Changing a minibinder against a bacterial TnsA domain

The starting design is a 94-residue minibinder that lays its third helix across the strands of its target, a bacterial TnsA endonuclease N-terminal domain-containing protein (possibly just one domain of it). All structures and binding effects here are computed, not measured, and may be mistaken.

Target sequence: MMERLEADPMVRKWMKRHGITIPWIDGQKHQRRYVPDFFVEYVDGRKVMIEVKDPSRLDSNDVLRKRKAAEMWCRQRGIEYMLATM

Starting design: MSLEARKAAALRAFDALFRRLRRRARGASPAKRRRIRRAYRRIRRSLARRLARSTDPRAVSREFLLMMVYLYVYRGRVARGDDDADDDLAAALQ

Predicted complex (target, then binder):
Amino acid sequence: MMERLEADPMVRKWMKRHGITIPWIDGQKHQRRYVPDFFVEYVDGRKVMIEVKDPSRLDSNDVLRKRKAAEMWCRQRGIEYMLATM
Amino acid sequence: MSLEARKAAALRAFDALFRRLRRRARGASPAKRRRIRRAYRRIRRSLARRLARSTDPRAVSREFLLMMVYLYVYRGRVARGDDDADDDLAAALQ
Repeated sequence: MMERLEADPMVRKWMKRHGITIPWIDGQKHQRRYVPDFFVEYVDGRKVMIEVKDPSRLDSNDVLRKRKAAEMWCRQRGIEYMLATM
Repeated sequence: MSLEARKAAALRAFDALFRRLRRRARGASPAKRRRIRRAYRRIRRSLARRLARSTDPRAVSREFLLMMVYLYVYRGRVARGDDDADDDLAAALQ
């Protein structure tokens, strides 16, 4: 489900439920899928994927594997990856 | 559009975001709504300061996106009774 919000004039849309899933491999070699927290598209075509990290939690090895996969997926597609700690 | 116009637009967009969140929260308790309004004011002040230091349109957009995420995440944490939300927001805005 796509949620559109008004944002600064350079942002065409931002989406919490955007339909994007990213494959990643966990430490037990199982293929998993990751759904980004936010996806943003600018009017000029630039795209940003935003992941939110809870500062009260240590990053497990699987969290790090997932993040790396998400960063690589974004880089291959020219999408900026942004980590927001809150 | 000039850089200063972009900064002003980002602040207006942030205020519009808060008004939308407030409308969708009509069923929430008055206490939760007050906490979210207080967080909005703190985040907005931080946004204004960060925008004042921003030197290009990409920085303006990135600051807006970050503050928007903070508000949205804070609201969700309050809704689920997360006791750490205020301290984590304060740390994020440092």

On helix 3, the binder's Leu65, Leu66, Met68, Val69 and Tyr72 cover a largely hydrophobic surface that includes target Trp14, Phe38, Val40, Ile50, Met82 and Ala84. Further along, binder Tyr70, Val73 and Tyr74 join Leu89 of helix 4 around target Met86. Helix 1 lies against the target's N-terminal residues. Each variant is made from the incumbent, the best design so far, and compared with it.

1. What does Leu89Ala do in helix 4? It is predicted to be severely damaging, and the starting design stays. Leu89 packs against target Met86, whereas the alanine variant has no reliable placement on the target. A methyl group is probably too short to replace leucine beside this flexible, nonpolar side chain.

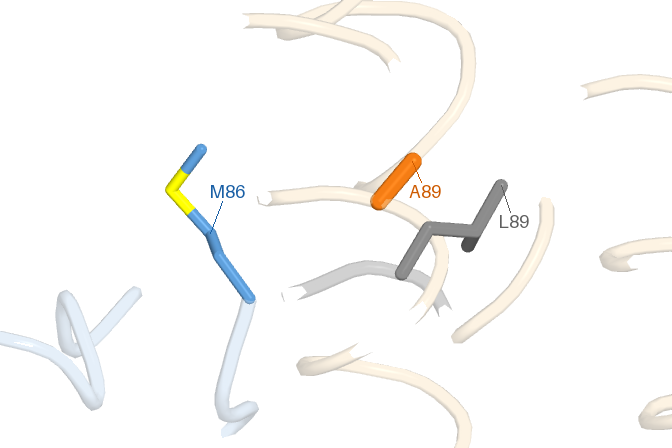
Leu89Ala beside target Met86, with the old side chain gray, the new one orange and target residues blue, as in all the close-ups. Here and below, any dashes link polar atoms that lie close in one sampled model; the text counts only contacts that most of the models share.

2. How does Arg24Tyr fare in helix 1? It is predicted to be tolerated, but brings no gain and is not kept. Arg24 forms a salt bridge with target Glu3, while tyrosine finds no lasting partner. That ion pair seems to contribute little, perhaps because water competes well for charges near a chain's end.

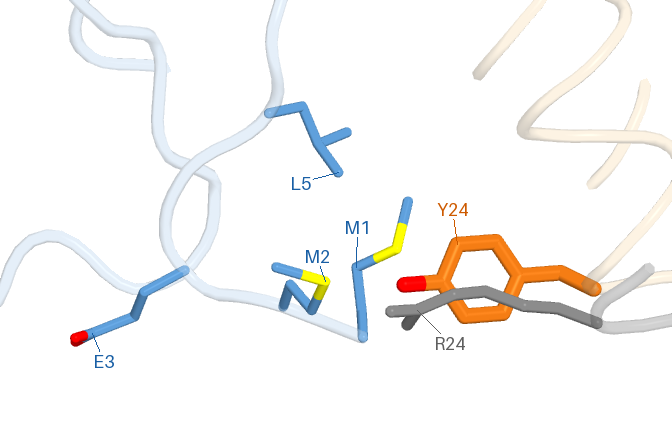
Arg24Tyr with target Met1, Met2, Glu3 and Leu5.

3. What follows from Asp88Ser in helix 4? The modelled interface improves, and this variant becomes the incumbent. Asp88 rests on target Pro55 but holds its negative charge close to target Asp54. Serine only grazes target Met86, against which binder Ala92 now packs too. Relief of the repulsion between the acids is a likely reason for the gain.

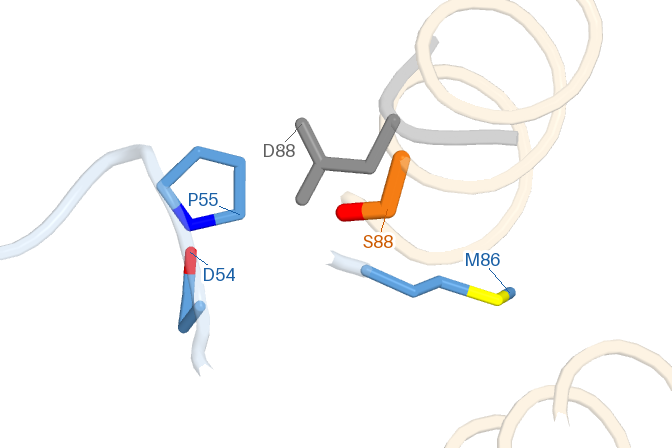
Asp88Ser with target Asp54, Pro55 and Met86.

4. What is the effect of Phe64Tyr + Met68Arg + Gly76Glu, all in helix 3? The variant is predicted to bind more tightly, and all three changes are carried forward. Phe64 only brushes target Asp8, but Tyr64 hydrogen-bonds to it and packs against both it and target Met10. Arg68 keeps methionine's contact with target Trp14 and adds a salt bridge to Asp8. Position 76 has no persistent contact before or after. The binder also shifts: its Ala13 meets target Pro9, its Arg20 pairs with target Glu6 and its Leu65 reaches target Tyr42, while its Leu66 leaves target Met82. Giving Asp8 polar partners plausibly helps, though no single change can take the credit.

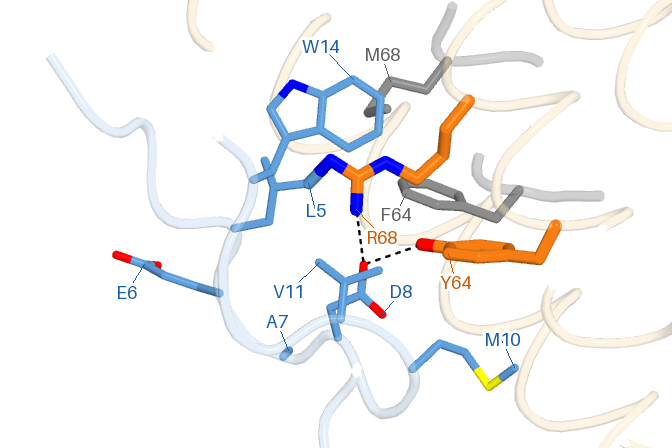
Met68Arg and Phe64Tyr with nearby target residues, including Asp8, Met10 and Trp14.

5. Where does Ala9Asp + Arg24His + Ser61Asp lead? The variant is far inferior by the score and is dropped, with no dependable pose to inspect. In the incumbent's helix 1, Ala9 skims target Pro9 and Arg24 no longer has a stable partner. Ser61, in helix 3, packs on target Tyr42 and hydrogen-bonds to target Arg46. Aspartate might seem a good match for that arginine, but charged groups are costly to strip of water. Which change does the harm is unresolved.

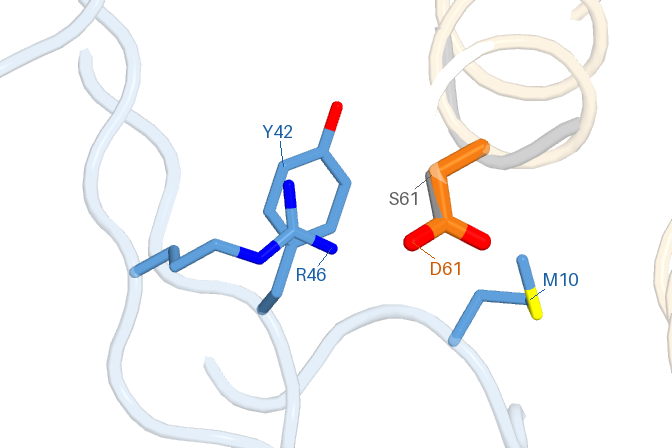
Ser61Asp, laid onto the earlier design's pose, with target Met10, Tyr42 and Arg46.

6. How does Leu17Ile + Arg20Met + Leu89Asn compare? Predicted binding is much weaker, so the incumbent stands. Leu17 has no regular contact with the target, Arg20 pairs with target Glu6, and Leu89 lies on target Met86. The variant cannot be docked with confidence. Polar asparagine is a natural suspect, given the result with alanine at 89, but the two helix 1 changes may contribute.

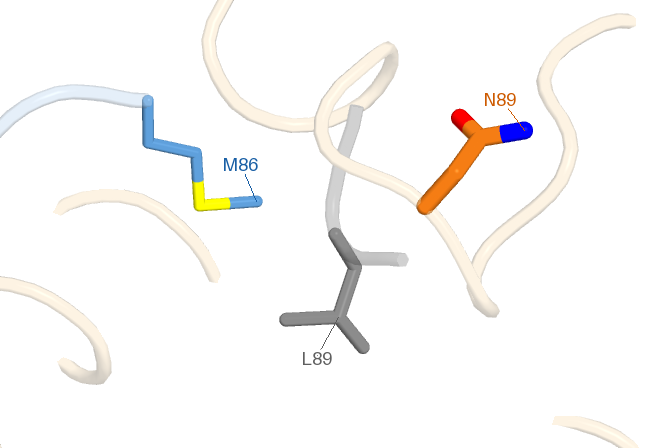
Leu89Asn, superimposed on the earlier design's pose, beside target Met86.

7. What does Arg20Tyr do by itself? The variant is about level by the score and is not adopted. Arginine's packing and salt bridge with target Glu6 give way to tyrosine packing on target Leu5, and binder Leu65 loses touch with target Ile50. The exchanges appear to balance, so this salt bridge also looks dispensable.

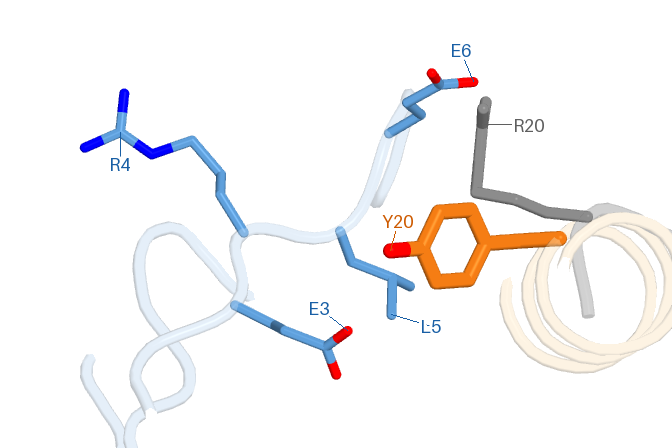
Arg20Tyr with target Glu3, Arg4, Leu5 and Glu6.

8. What happens with Ser61Trp in helix 3? The modelled interface deteriorates, and serine stays. Tryptophan still packs on target Tyr42 and reaches target Met10, but gives up the hydrogen bond to target Arg46. Binder Tyr64 loses its own contact with Met10, and binder Ala13 parts from target Pro9. The large ring seems to win its contact at its neighbors' expense.

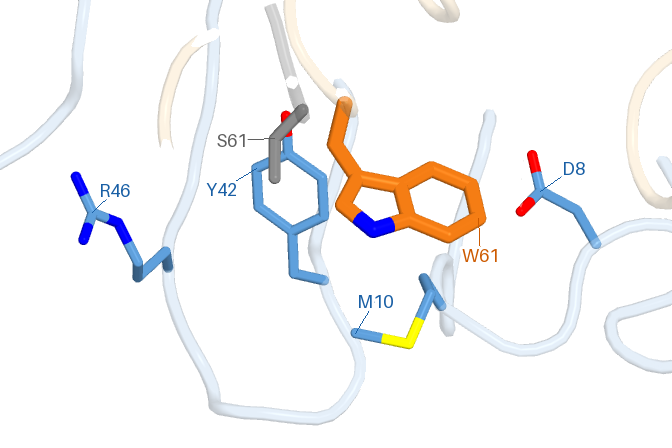
Ser61Trp with target Asp8, Met10, Tyr42 and Arg46.

9. What is the result of Leu89Glu? The variant is predicted to bind far more weakly and is discarded. Where leucine packs on target Met86, glutamate yields no trustworthy complex. It has the length that alanine lacks, but ends in a carboxylate, which suggests that the position needs nonpolar character as well as reach.

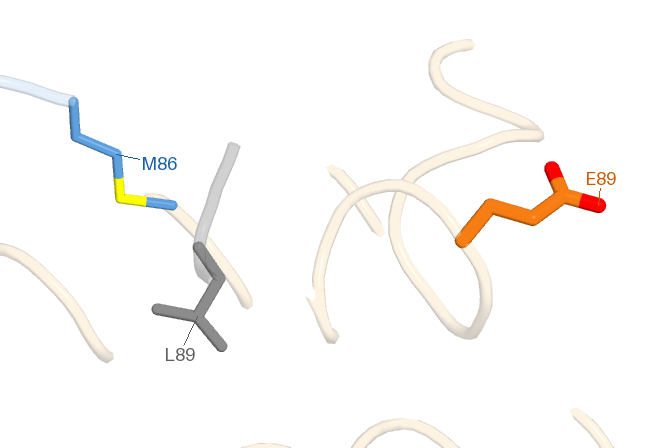
Leu89Glu, placed on the earlier design's pose, beside target Met86.

10. How does the design respond to Val73Glu in helix 3? This change is predicted to be highly damaging and is not retained. Val73 packs against target Val52 and Met86, and with glutamate the binder's placement becomes uncertain. Neither target side chain can compensate a charge, so burying one here is probably expensive.

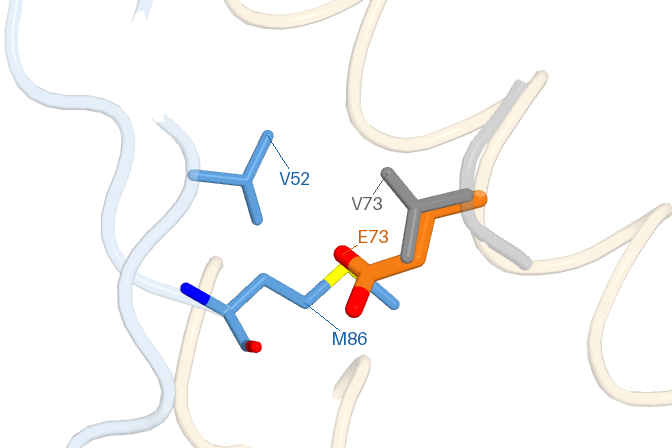
Val73Glu, laid onto the earlier design's pose, with target Val52 and Met86.

11. Does Ser88Thr make a difference? The predicted binding is essentially unchanged, and Ser88 remains. Threonine's extra methyl group turns a glancing contact with target Met86 into proper packing. Binder Tyr72 gains a hydrogen bond to target Lys16, and binder Arg77 a salt bridge to target Asp54. The contacts do not explain the lack of gain, but the tie fits the idea that removing the charge at 88 is what matters.

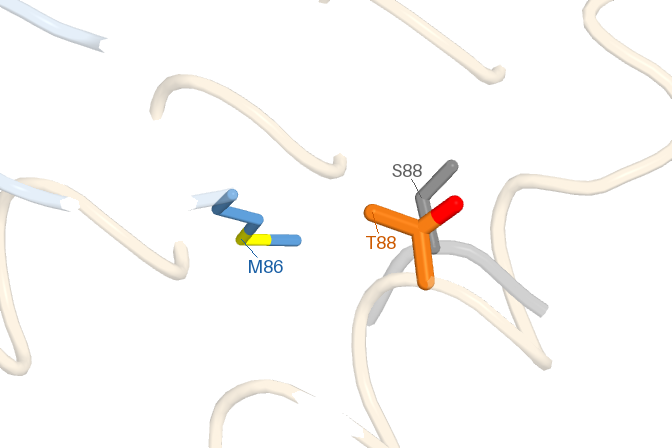
Ser88Thr beside target Met86.

12. What comes of Arg20Tyr + Arg62His + Leu65Tyr? The modelled interface deteriorates sharply, leaving the incumbent in place and the variant without a convincing pose. Arg20Tyr is tolerated alone, which points toward the helix 3 changes. Arg62 packs on target Met82, while Leu65 nestles among target Trp14, Val40, Tyr42, Val48, Ile50 and Met82. A larger ring with a hydroxyl may fit that hydrophobic hollow poorly, but its effect cannot be separated from the histidine's.

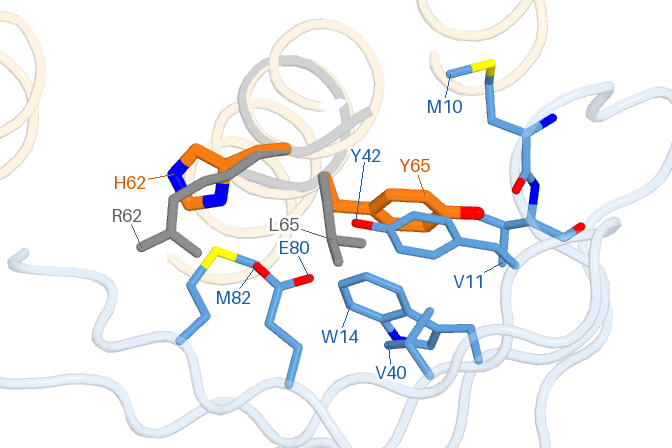
Leu65Tyr and Arg62His, overlaid on the earlier design's pose, with target residues including Trp14, Val40, Tyr42 and Met82.

13. How about Arg62His + Tyr64Lys + Tyr70Leu, all in helix 3? By the score this variant is greatly inferior, and it is set aside. No reliable binding mode emerges. The changes replace Arg62 on target Met82, Tyr64 on target Asp8 and Met10, and Tyr70 on target Met86. Lysine could in principle pair with Asp8, but lacks tyrosine's flat packing surface. Any of the three could be responsible.

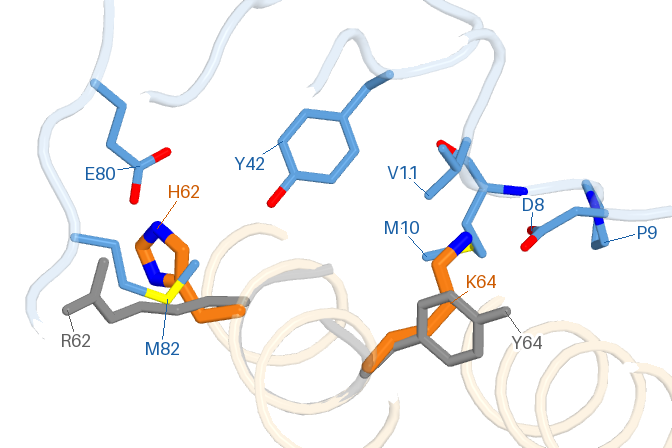
Tyr64Lys and Arg62His, laid onto the earlier design's pose, with target residues including Asp8, Met10, Glu80 and Met82.

14. What does Ser61Gly bring? It is predicted to be advantageous and gives a new incumbent. Serine's packing on target Tyr42 and hydrogen bond to target Arg46 are replaced by a hydrogen bond from the binder's backbone to Tyr42. The salt bridge between binder Arg20 and target Glu6 disappears. Glycine usually destabilizes a helix, but here it may let the backbone approach the target more closely, consistent with the poorer result for tryptophan.

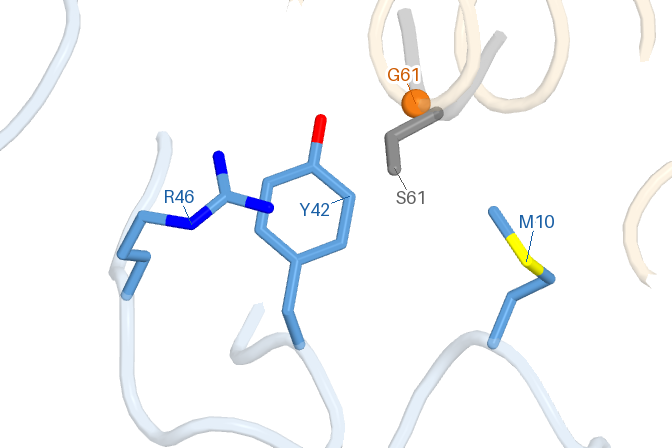
Ser61Gly with target Met10, Tyr42 and Arg46.

15. How does Leu89Ala behave in this incumbent? Once more the variant is predicted to bind much more weakly, and leucine is kept. Shortening the side chain that meets target Met86 again leaves no credible pose. The gains made elsewhere apparently cannot make up for this piece of hydrophobic packing.

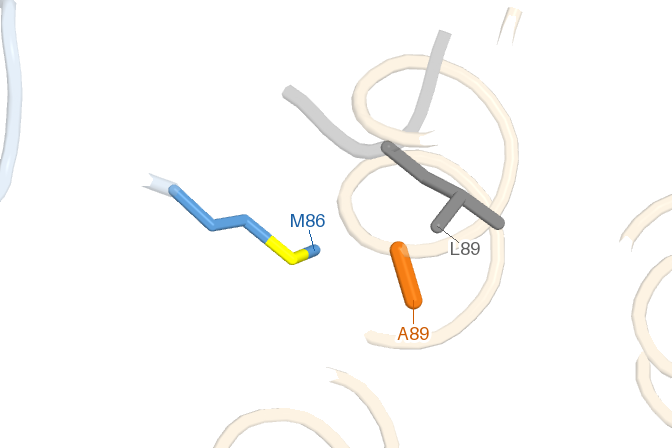
Leu89Ala, superimposed on the earlier design's pose, beside target Met86.

16. What do Arg58Tyr + Arg68Tyr + Arg77Trp do together in helix 3? The combination is predicted to be very damaging and is not taken up. Arg58 sits near the like charge of target Arg46, so replacing it could bring relief. However, Arg68 bridges to target Asp8 and packs on target Trp14, and Arg77 hydrogen-bonds to the backbone of target Met86. The variant has no well-defined position on the target. Losing those polar links may outweigh any relief, though the individual effects are unknown.

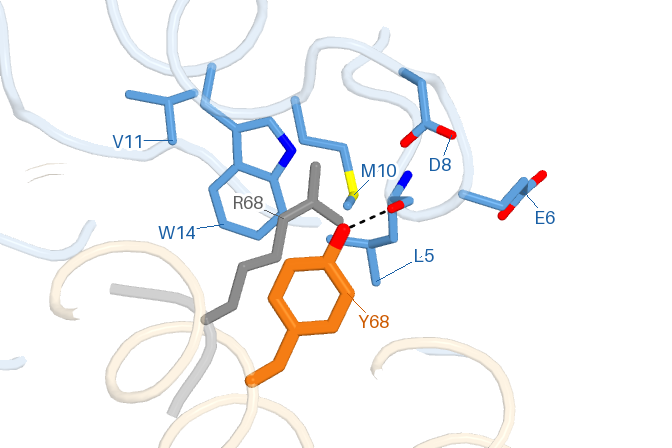
Arg68Tyr, placed on the earlier design's pose, with target residues including Asp8, Met10 and Trp14.

17. What is the effect of Arg62Met alone? The modelled interface deteriorates badly, and arginine stays. In this incumbent, Arg62 packs on target Glu80 and hydrogen-bonds through its backbone to target Tyr42. Methionine has the same backbone and a long side chain, yet gives no secure pose. The positive charge near Glu80 may matter, which would also fit both histidine variants, but no salt bridge is seen and the contacts do not fully explain the loss.

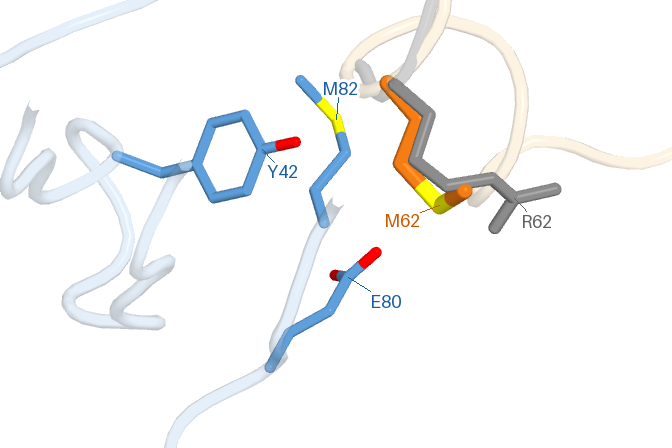
Arg62Met, laid onto the earlier design's pose, with target Tyr42, Glu80 and Met82.

18. How does Ala13Met + Arg23Glu + Tyr72Phe fare? It is markedly inferior by the score, so the incumbent holds. In helix 1, Met13 keeps alanine's contacts with target Pro9 and Met10 and adds target Asp8, while Glu23 loses arginine's faint touch on target Arg4 and Glu6. In helix 3, Phe72 packs on target Lys16 and Phe38 as tyrosine does. Elsewhere, binder Ala10 leaves target Met10, binder Gly61 loses its bond to target Tyr42, and binder Arg62 leaves target Glu80. The bulkier methionine may pry this region apart, but it is not tested alone.

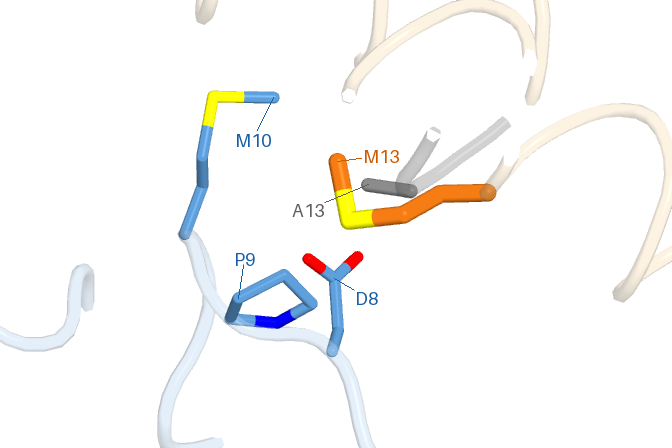
Ala13Met with target Asp8, Pro9 and Met10.

19. What does Tyr70Leu do on its own? Binding is predicted to be far weaker, and tyrosine is retained. Tyr70 packs on target Met86, and the leucine variant cannot be placed with any certainty. Methionine often packs well against aromatic rings, so hydrophobicity alone may not suffice here. This change could also account for the result of variant 13.

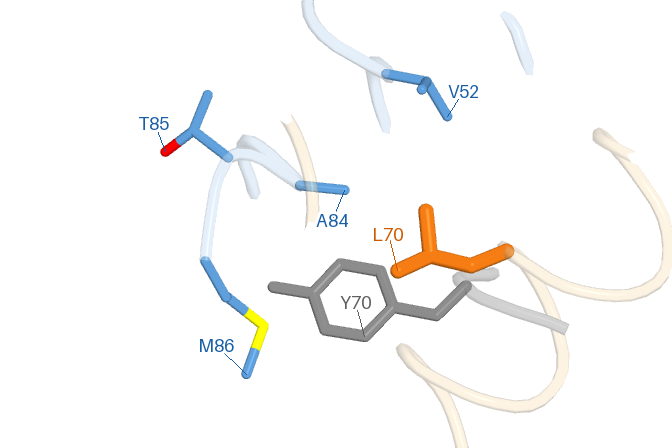
Tyr70Leu, overlaid on the earlier design's pose, with target Val52, Ala84, Thr85 and Met86.

The best design overall is variant 14, which carries Ser61Gly + Phe64Tyr + Met68Arg + Gly76Glu + Asp88Ser. It is far superior to the starting design by the score, and its interface is predicted with confidence.

Final design: MSLEARKAAALRAFDALFRRLRRRARGASPAKRRRIRRAYRRIRRSLARRLARSTDPRAVGREYLLMRVYLYVYRERVARGDDDADDSLAAALQ

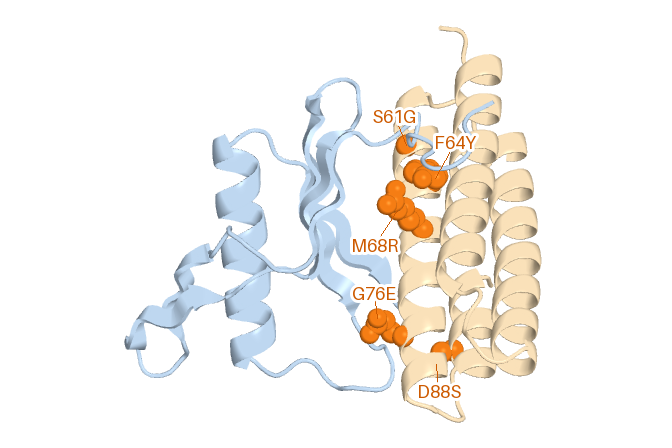
The whole final complex, with the target pale blue, the binder pale orange and the side chains that differ from the start shown as orange spheres.

For this target, the predictions favor a closely fitted hydrophobic center. Binder Leu65 and Val69 cover the strands around target Trp14 and Ile50, with binder Tyr72 against target Phe38 and Lys16, although none of these is changed in isolation. The evidence is firmest around target Met86, where the binder does best with an aromatic ring at 70, nonpolar valine at 73 and a full leucine at 89. Binder Tyr74, Arg77 and Ala92 complete that enclosure.

At the rim, the predictions favor a small neutral residue at binder position 88, glycine at 61 and arginine at 62. Binder Tyr64 and Arg68 suit target Asp8 by combining polar bonds with packing, though their benefit is seen only jointly and alongside Glu76. The salt bridges from binder positions 20 and 24 appear optional.

The changes to avoid, by these predictions, are an acid at binder position 73, 88 or 89, alanine at 89, leucine at 70, methionine at 62 and bulk at 61. An added contact is no guarantee of a gain, especially when it comes at the cost of the packing around it.